# A nanobody against a Streptomyces DUF4253 protein

The nanobody covers a largely helical surface of the DUF4253 domain-containing protein from Streptomyces sp. WMMB 322, together with a short aromatic strand and nearby loops. All structures and outcomes here are computed, and none has been tested in the laboratory.

Target sequence: MERMPCEKTPGAVRNALERRPDWLMGFTRVFMCAAGEFDQKAMDEAVERWYPAACACATPGYMDELEETVRRINAGETDGMVFWDADGNGYDWDNNLVARREAGR

Starting nanobody (VHH): QVQLQESGGGLVQAGGSLRLSCVASGRTFSTDLIVWFRQAPGKERKFVAAIIPASTTYAESVKGRFTISRDNAKNTVHLQMNSLKPEDTAVYYCHSYDGYENEHYWGKGTQVTVSS

Predicted starting complex, target first:
């Protein structure tokens, strides 16, 4: 998906993070520190820093899928995964060629 | 075309440091899962570190010595490796997972050699 699921604003980021209190606390601390110093650049940087996390939280199931994918890879459970290189070759975890597509796609 | 390019490897003495970089082109990977793996000659690939938005995970053997970080402005992920040991010698690979398209990508790797 090329479009991001939340606005890049302090309010949208805060709202998206409400379901992950530890991440909300992290964003709030950084943002409010910048605001207390009247540092607009640091405020914007805080929004930029937390925006990807906000987008992930705003997409139903997305963070769960990423966390499960980390767990699977760490456990060696890679059956069915195809890893693409820049030439359009697809490999399994054991580096066997299992698929091809047009280069640069 | 999606391409991941690792860099920053080399030869370093035990106790030294290296900083690896993985630069993505062809797409923005700011919301991706990024994983560093390593593979020593004749051995299986091993998980080293992973980053997802606002969270990181490390293999036990590298905790406290390696730090993964993401620079979205440069579409780059770094692996800072400190207190290097000969057993850290391997080719290090960058992997990204696009959870929206369900696509996994690999780089070609960068060699890290730690001499005693």
């Amino acid at each position: 998906m090329e479009r991001m699921p939340c606005e890049k604003t302090p309010g949208a980021v805060r709202n998206a993070l409400e379901r992950r209190p530890d991440w909300l606390m992290g964003f709030t601390r950084v943002f409010m520190c910048a605001a207390g110093e009247f540092d607009q650049k640091a405020m914007d940087e805080a929004v930029e820093r937390w925006y990807p996390a906000a987008c992930a939280c705003a997409t139903p199931g997305y963070m769960d899928e990423l966390e499960e994918t980390v767990r699977r890879i760490n456990a060696g459970e890679t059956d069915g995964m195809v890893f693409w290189d820049a030439d359009g070759n697809g490999y399994d975890w054991d580096n066997n060629l299992v698929a091809r597509r047009e280069a640069g796609r | 075309q999606v391409q991941l390019q690792e860099s920053g490897g080399g030869l370093v003495q035990a106790g030294g440091s290296l900083r690896l970089s993985c630069v993505a082109s062809g797409r923005t990977f700011s919301t991706d899962l990024i994983v560093w793996f390593r593979q020593a000659p004749g051995k299986e690939r091993k998980f080293v570190a992973a980053i997802i938005p606002a969270s990181t995970t490390y293999a036990e053997s590298v905790k406290g010595r390696f730090t993964i970080s993401r620079d979205n402005a440069k579409n780059t992920v770094h692996l800072q490796m400190n207190s290097l040991k000969p057993e850290d010698t391997a080719v290090y690979y960058c992997h990204s997972y696009d959870g929206y398209e369900n696509e996994h990508y690999w780089g070609k790797g960068t060699q890290v050699t730690v001499s005693s």

Numbering is sequential along each chain, not an antibody scheme. Every replacement is in the binder, and each trial is built on and compared with the working design, the best so far.

## The central helix and its flanks

Trial 1 combines L33E in CDR1 with Y100S in CDR3, and the predicted effect is strongly negative. Binder Leu33 lies against target Thr69 and Val70, while binder Tyr100 covers target Met1, Thr59 and Tyr62 and hydrogen-bonds to that threonine. The variant cannot be placed reliably. A charge on a mostly nonpolar patch or the missing ring could be responsible.

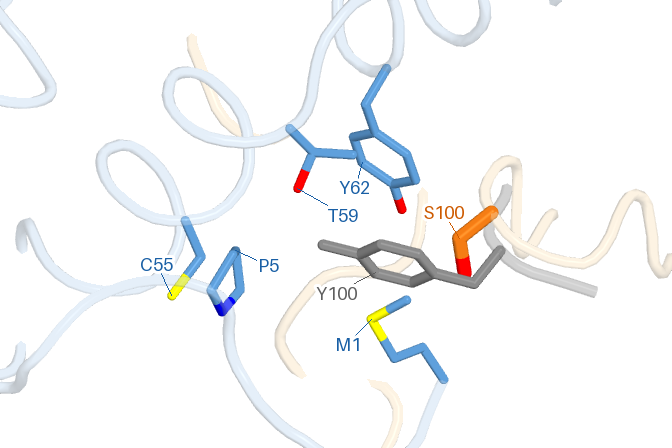
Y100S is laid onto the earlier pose near target Met1, Thr59 and Tyr62, with the old side chain gray, the new one orange and target residues blue. The close-ups each come from a single predicted structure, whose polar contacts are dashed; a bond that most other predictions lack is treated as absent in the text.

Trial 2, T31S with Y97P, gives a large predicted loss. Binder Thr31 touches target Pro52 and Tyr62, and binder Tyr97 runs along target Glu65, Leu66 and Thr69, hydrogen-bonding to the glutamate. No dependable complex emerges. Proline cannot supply that bond and may distort CDR3, though the serine could contribute too.

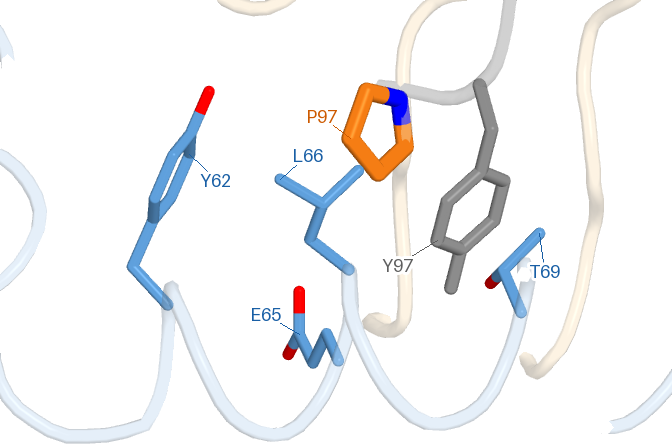
Y97P is shown with target Tyr62, Glu65, Leu66 and Thr69.

In trial 3, P53S and Y100W are strongly disfavored by the calculation. Binder Pro53, in CDR2, rests on target Pro52 and Ala53. The new contacts are uncertain, but serine may loosen that loop, and tryptophan may fit poorly where binder Tyr100 sits.

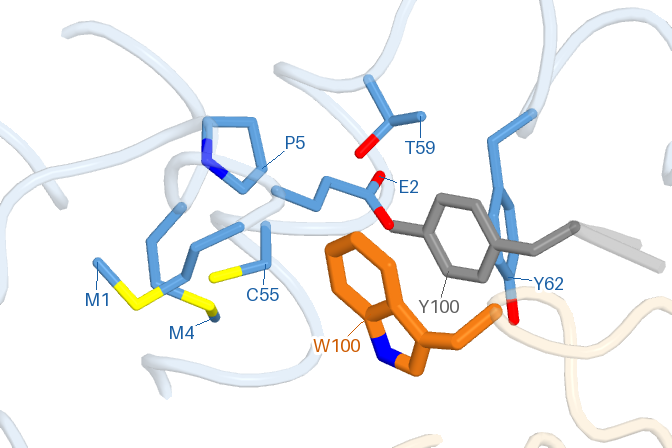
Y100W appears beside target Met1, Thr59 and Tyr62.

## Target Arg3 and the aromatic strand

Trial 4 introduces T31E and H95W, a predicted gain. Binder Glu31 keeps the backbone hydrogen bond to target Tyr62 and adds a salt bridge to target Arg3. In CDR3, binder His95 meets only target Phe83, whereas the tryptophan also reaches target Thr69 and Ile73. Elsewhere, CDR2 gains contact with target Trp23, and binder Tyr100 loses its hydrogen bond to target Thr59. Charge pairing, nonpolar packing or both may help, and both replacements enter the working design.

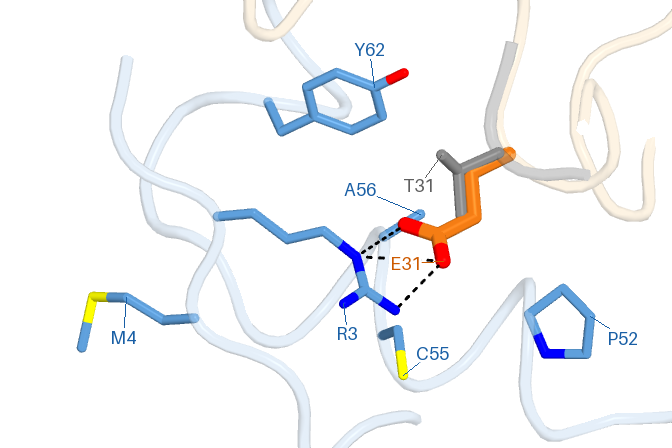
T31E is drawn with target Arg3, Pro52 and Tyr62.

Trial 5 pairs E31I with H104V and brings a large predicted loss. Binder Ile31 retains the contacts with target Pro52 and Tyr62 but cannot form the salt bridge. Binder Val104, like the histidine, touches target Phe83 and bonds backbone to backbone with target Trp84. The missing charge pair is a plausible cause, although CDR2 also loses contacts with target Trp23.

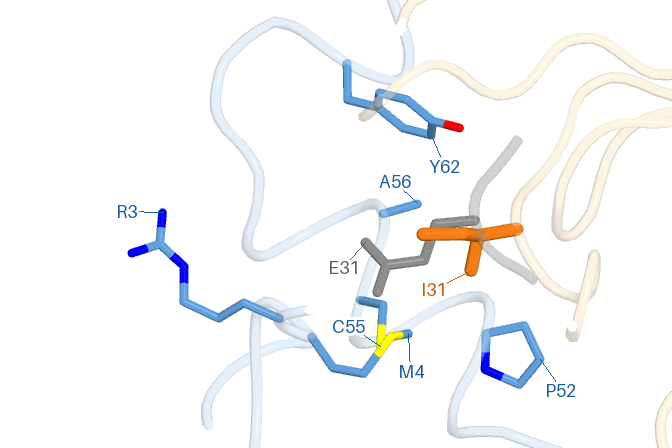
E31I is shown among target Arg3, Pro52, Cys55 and Tyr62.

## CDR2 and the CDR3 loop

Trial 6 makes A54L, S55L and D98Y, and the predicted effect is positive. Binder Ala54 and Ser55 both touch and hydrogen-bond to target Trp23. The leucines give up those bonds but stay against the ring, with binder Leu54 extending to target Ala53 and binder Leu55 to target Glu67. Binder Tyr98 only grazes target Arg3, where the aspartate has no lasting contact. Hydrophobic cover for the tryptophan may explain the gain, but no replacement is isolated. All three are carried forward.

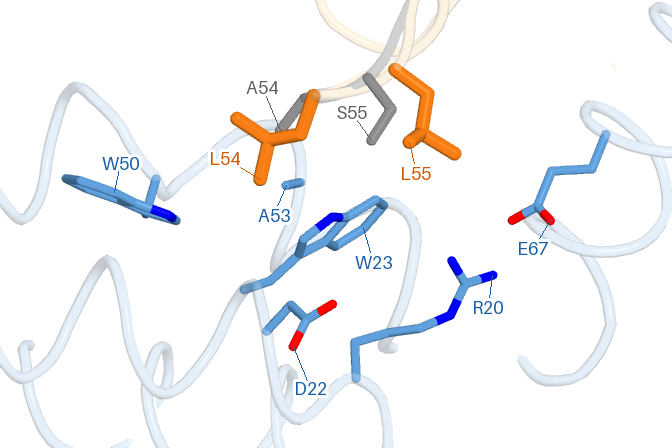
A54L and S55L appear with target Trp23, Ala53 and Glu67.

For trial 7, P53N with N102V, the predicted effect is strongly negative. Binder Pro53 offers a rigid, nonpolar ring to target Pro52 and Ala53, and binder Asn102 now pairs its backbone with target Trp84. The variant finds no convincing orientation. Asparagine may be too polar for the first site, or branched valine may disturb the second.

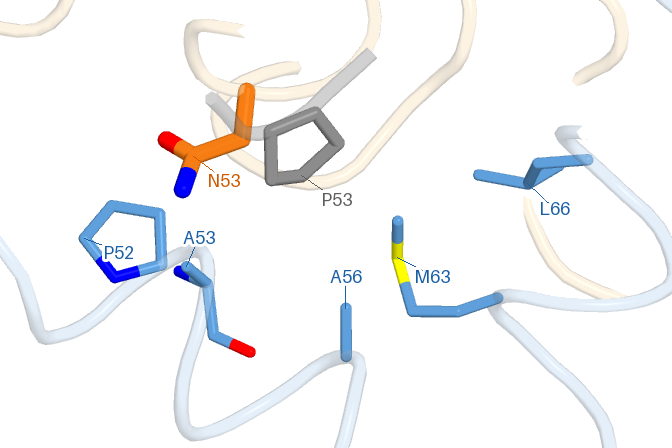
P53N is overlaid on the earlier pose beside target Pro52, Ala53 and Met63.

Trial 8 brings together E31D, Y98G and Y100K, for a large predicted loss. In the working design, binder Tyr100 lies against target Arg3, Thr59 and Tyr62, with a backbone bond to target Met1. The variant's placement is unresolved. Lysine would bring positive charge near the arginine, aspartate may be too short for the salt bridge, and glycine may slacken CDR3.

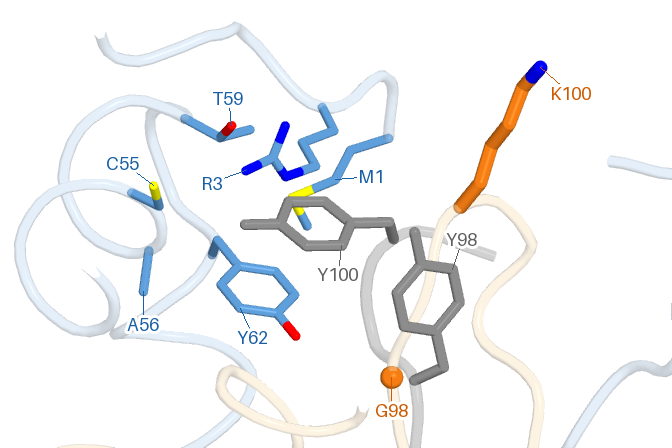
Y100K and Y98G are laid onto the earlier pose near target Met1, Arg3 and Tyr62.

Trial 9, L54H plus Y98R, is heavily disfavored by the calculation. Histidine puts a more polar group where binder Leu54 meets target Trp23 and Ala53, and the new arginine could repel target Arg3, which binder Tyr98 brushes. Without a trustworthy modelled complex, both explanations remain tentative.

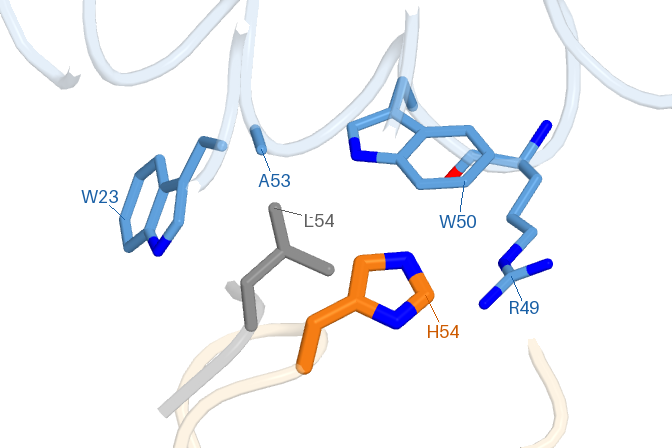
L54H is superimposed on the earlier pose with target Trp23, Trp50 and Ala53.

## The helical face and the target's N-terminus

Trial 10 tries L33I and E103D, and the predicted loss is large. Binder Leu33 contacts target Thr69 and Val70, and binder Glu103 contacts target Ala86. Both replacements preserve chemical character, yet the variant has no well-defined position. Branching or reach may matter, but the contacts do not explain so large an effect.

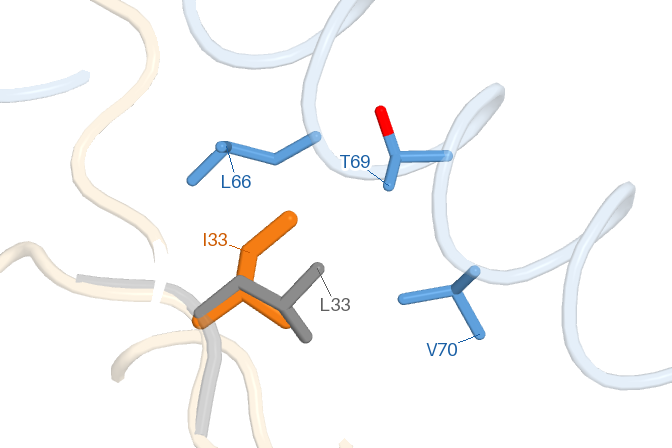
L33I is set onto the earlier pose against target Leu66, Thr69 and Val70.

With P53V and Y100L, trial 11 has a negative predicted effect. Binder Val53 keeps target Ala53 but trades target Pro52 for Trp23. Binder Leu100 still touches target Met1, Arg3, Thr59 and Tyr62, although the backbone bond to the methionine disappears. These nonpolar substitutes seem to preserve the general fit without reproducing its detail.

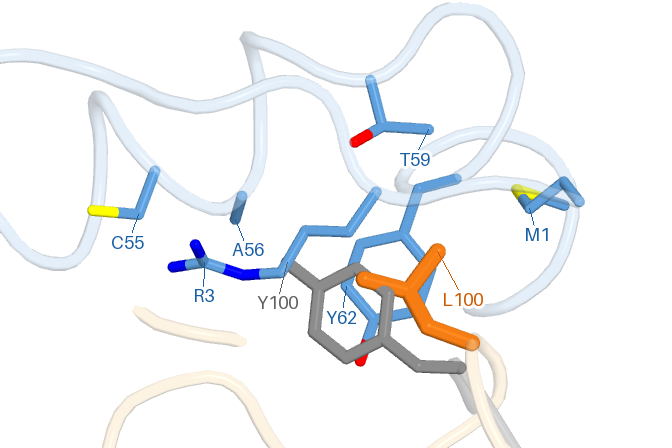
Y100L is shown with target Met1, Arg3, Thr59 and Tyr62.

Trial 12 combines E31T, W95H and E101R and is strongly disfavored by the calculation. The two reversions remove the salt bridge to target Arg3 and the contacts of binder Trp95 with target Ile73 and Trp93. Binder Glu101 skims target Trp84, Arg101 and Arg105, while arginine in its place holds no steady contact, perhaps through charge repulsion. Their shares of the loss cannot be separated.

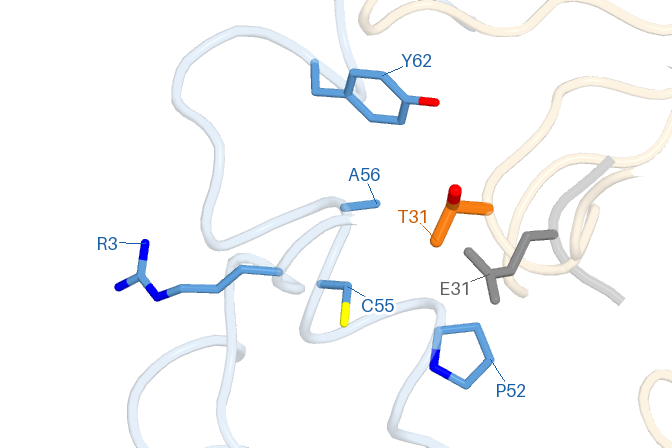
E31T appears near target Arg3, Pro52, Cys55 and Tyr62.

## The patches around target Trp23 and Arg3

In trial 13, L54G and Y100F produce a large predicted loss. Glycine removes the binder side chain that covers target Trp23 and Ala53, and phenylalanine removes the hydroxyl from the ring beside target Arg3 and Thr59. Either deletion could matter, and the variant's own contacts are too uncertain to interpret.

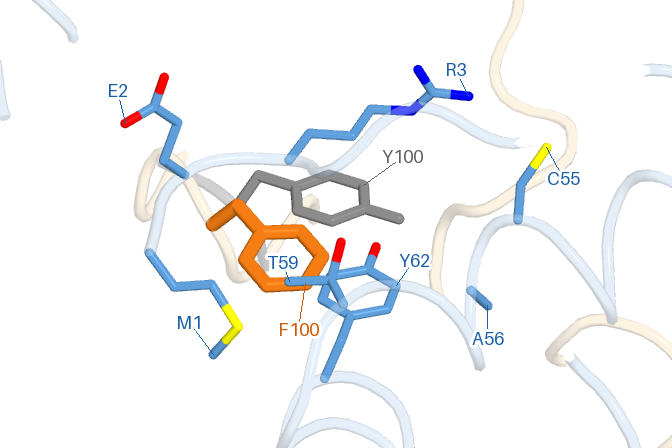
Y100F is overlaid on the earlier pose near target Met1, Arg3, Thr59 and Tyr62.

Trial 14 makes I52T, L55F and W95F, with a strongly negative predicted effect. Binder Ile52 sits against target Met63, Leu66 and Glu67, binder Leu55 against target Trp23 and Glu67, and binder Trp95 against target Ile73, Phe83 and Trp93. No reliable arrangement results. Threonine may be too small and polar for its site, or a ring may crowd binder position 55, but no single replacement can be blamed.

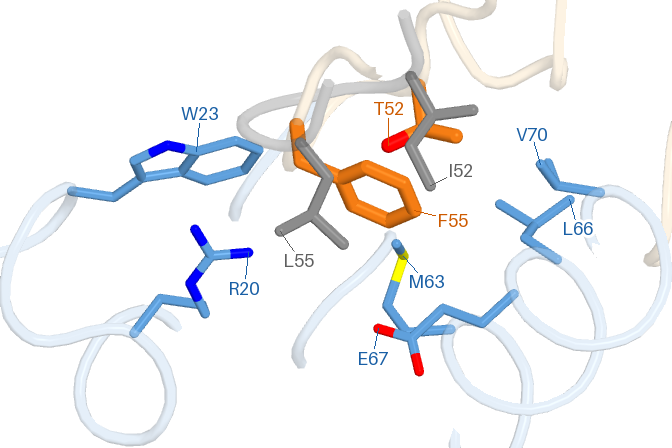
I52T and L55F are drawn with target Trp23, Met63, Leu66 and Glu67.

Trial 15, E31N with L55S, is strongly disfavored by the calculation. Binder Asn31 keeps the backbone bond to target Tyr62 but lacks the salt bridge, and binder Ser55 no longer engages the target steadily. Binder Tyr100 also loses its contact with target Arg3 and its backbone bond to target Met1. Neutral polar groups appear unable to replace the charge and nonpolar bulk together.

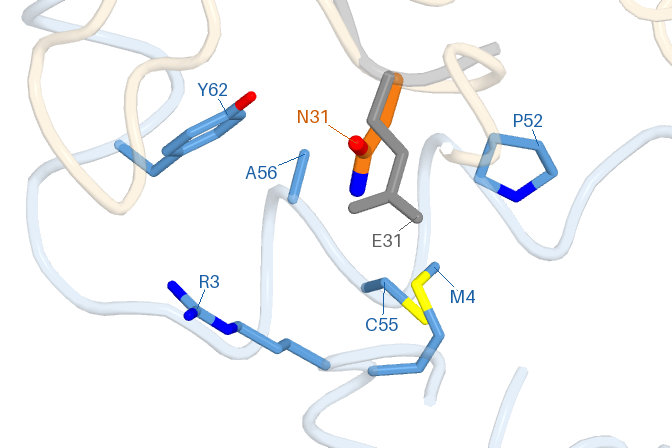
E31N is shown beside target Arg3, Pro52 and Tyr62.

Trial 16 introduces L54Y, L55F and Y100D, and a large predicted loss follows. Bulkier rings replace both leucines on target Trp23, while a short acid replaces the ring on target Thr59 and Tyr62. The binding mode is left undetermined, with crowding in CDR2 and lost packing in CDR3 both plausible.

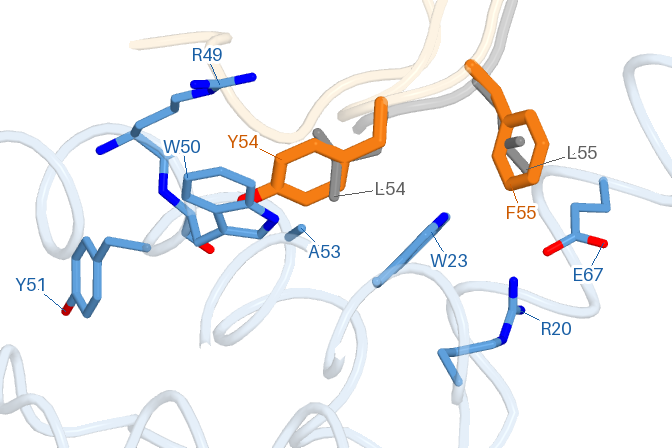
L55F and L54Y are laid onto the earlier pose around target Trp23, Trp50, Ala53 and Glu67.

## Target Phe83 and Ala86

Trial 17 pairs W95F with Y105R and is favored by the calculation. Binder Phe95 keeps target Phe83 but gives up target Ile73 and Trp93. Binder Arg105 reaches target Ala86, whereas the tyrosine has no persistent contact. Binder Gln1, Arg45 and Tyr97 gain contacts with target Ala86, Trp93 and Glu65, respectively, and binder Asn102 loses its backbone bond to target Trp84. The gain may reflect this wider adjustment and cannot be assigned to either replacement. Both are kept.

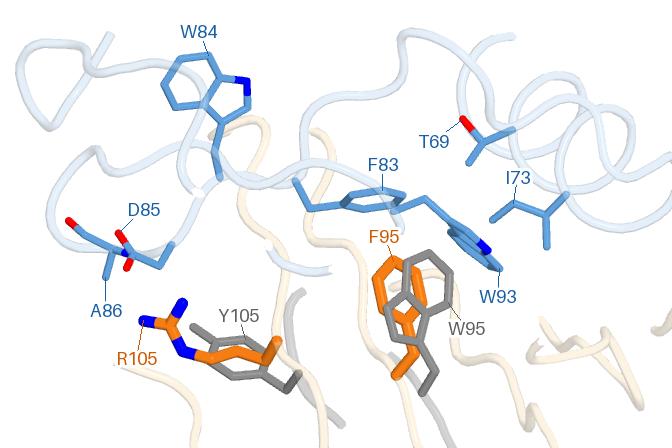
W95F and Y105R appear with target Ile73, Phe83, Ala86 and Trp93.

## The whole interface

The best design overall carries T31E, A54L, S55L, H95F, D98Y and Y105R, a large predicted gain over the start, and its interface is modelled with confidence.

Final sequence: QVQLQESGGGLVQAGGSLRLSCVASGRTFSEDLIVWFRQAPGKERKFVAAIIPLLTTYAESVKGRFTISRDNAKNTVHLQMNSLKPEDTAVYYCFSYYGYENEHRWGKGTQVTVSS

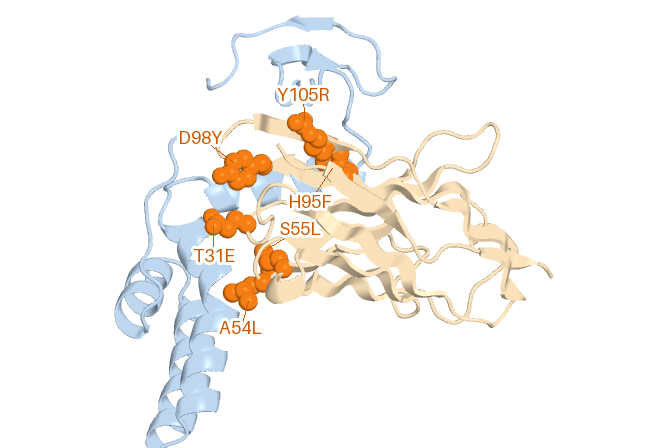
The final complex has the target in pale blue and the binder in pale orange, with side chains that differ from the start as orange spheres.

The predictions favor a nonpolar center with specific polar contacts around it. Binder Leu33, Ile52 and Pro53 cover the target helices, leucines at binder positions 54 and 55 cover target Trp23, and binder Tyr97 hydrogen-bonds to target Glu65. Near the target's N-terminus, the favored combination is glutamate at binder position 31, paired with target Arg3, and tyrosine at binder position 100. At the strand, an aromatic residue at binder position 95 meets target Phe83 and binder His104 pairs its backbone with target Trp84, while framework Phe37, Arg45 and Trp106 lie against target Trp93.

The calculation disfavors variants that remove the salt bridge, replace binder Leu33, Pro53, Tyr97 or Tyr100, or exchange the CDR2 leucines for small, polar or aromatic residues. Because every trial changes several positions, these preferences are inferred from combinations, and even conservative replacements at these contacts deserve caution.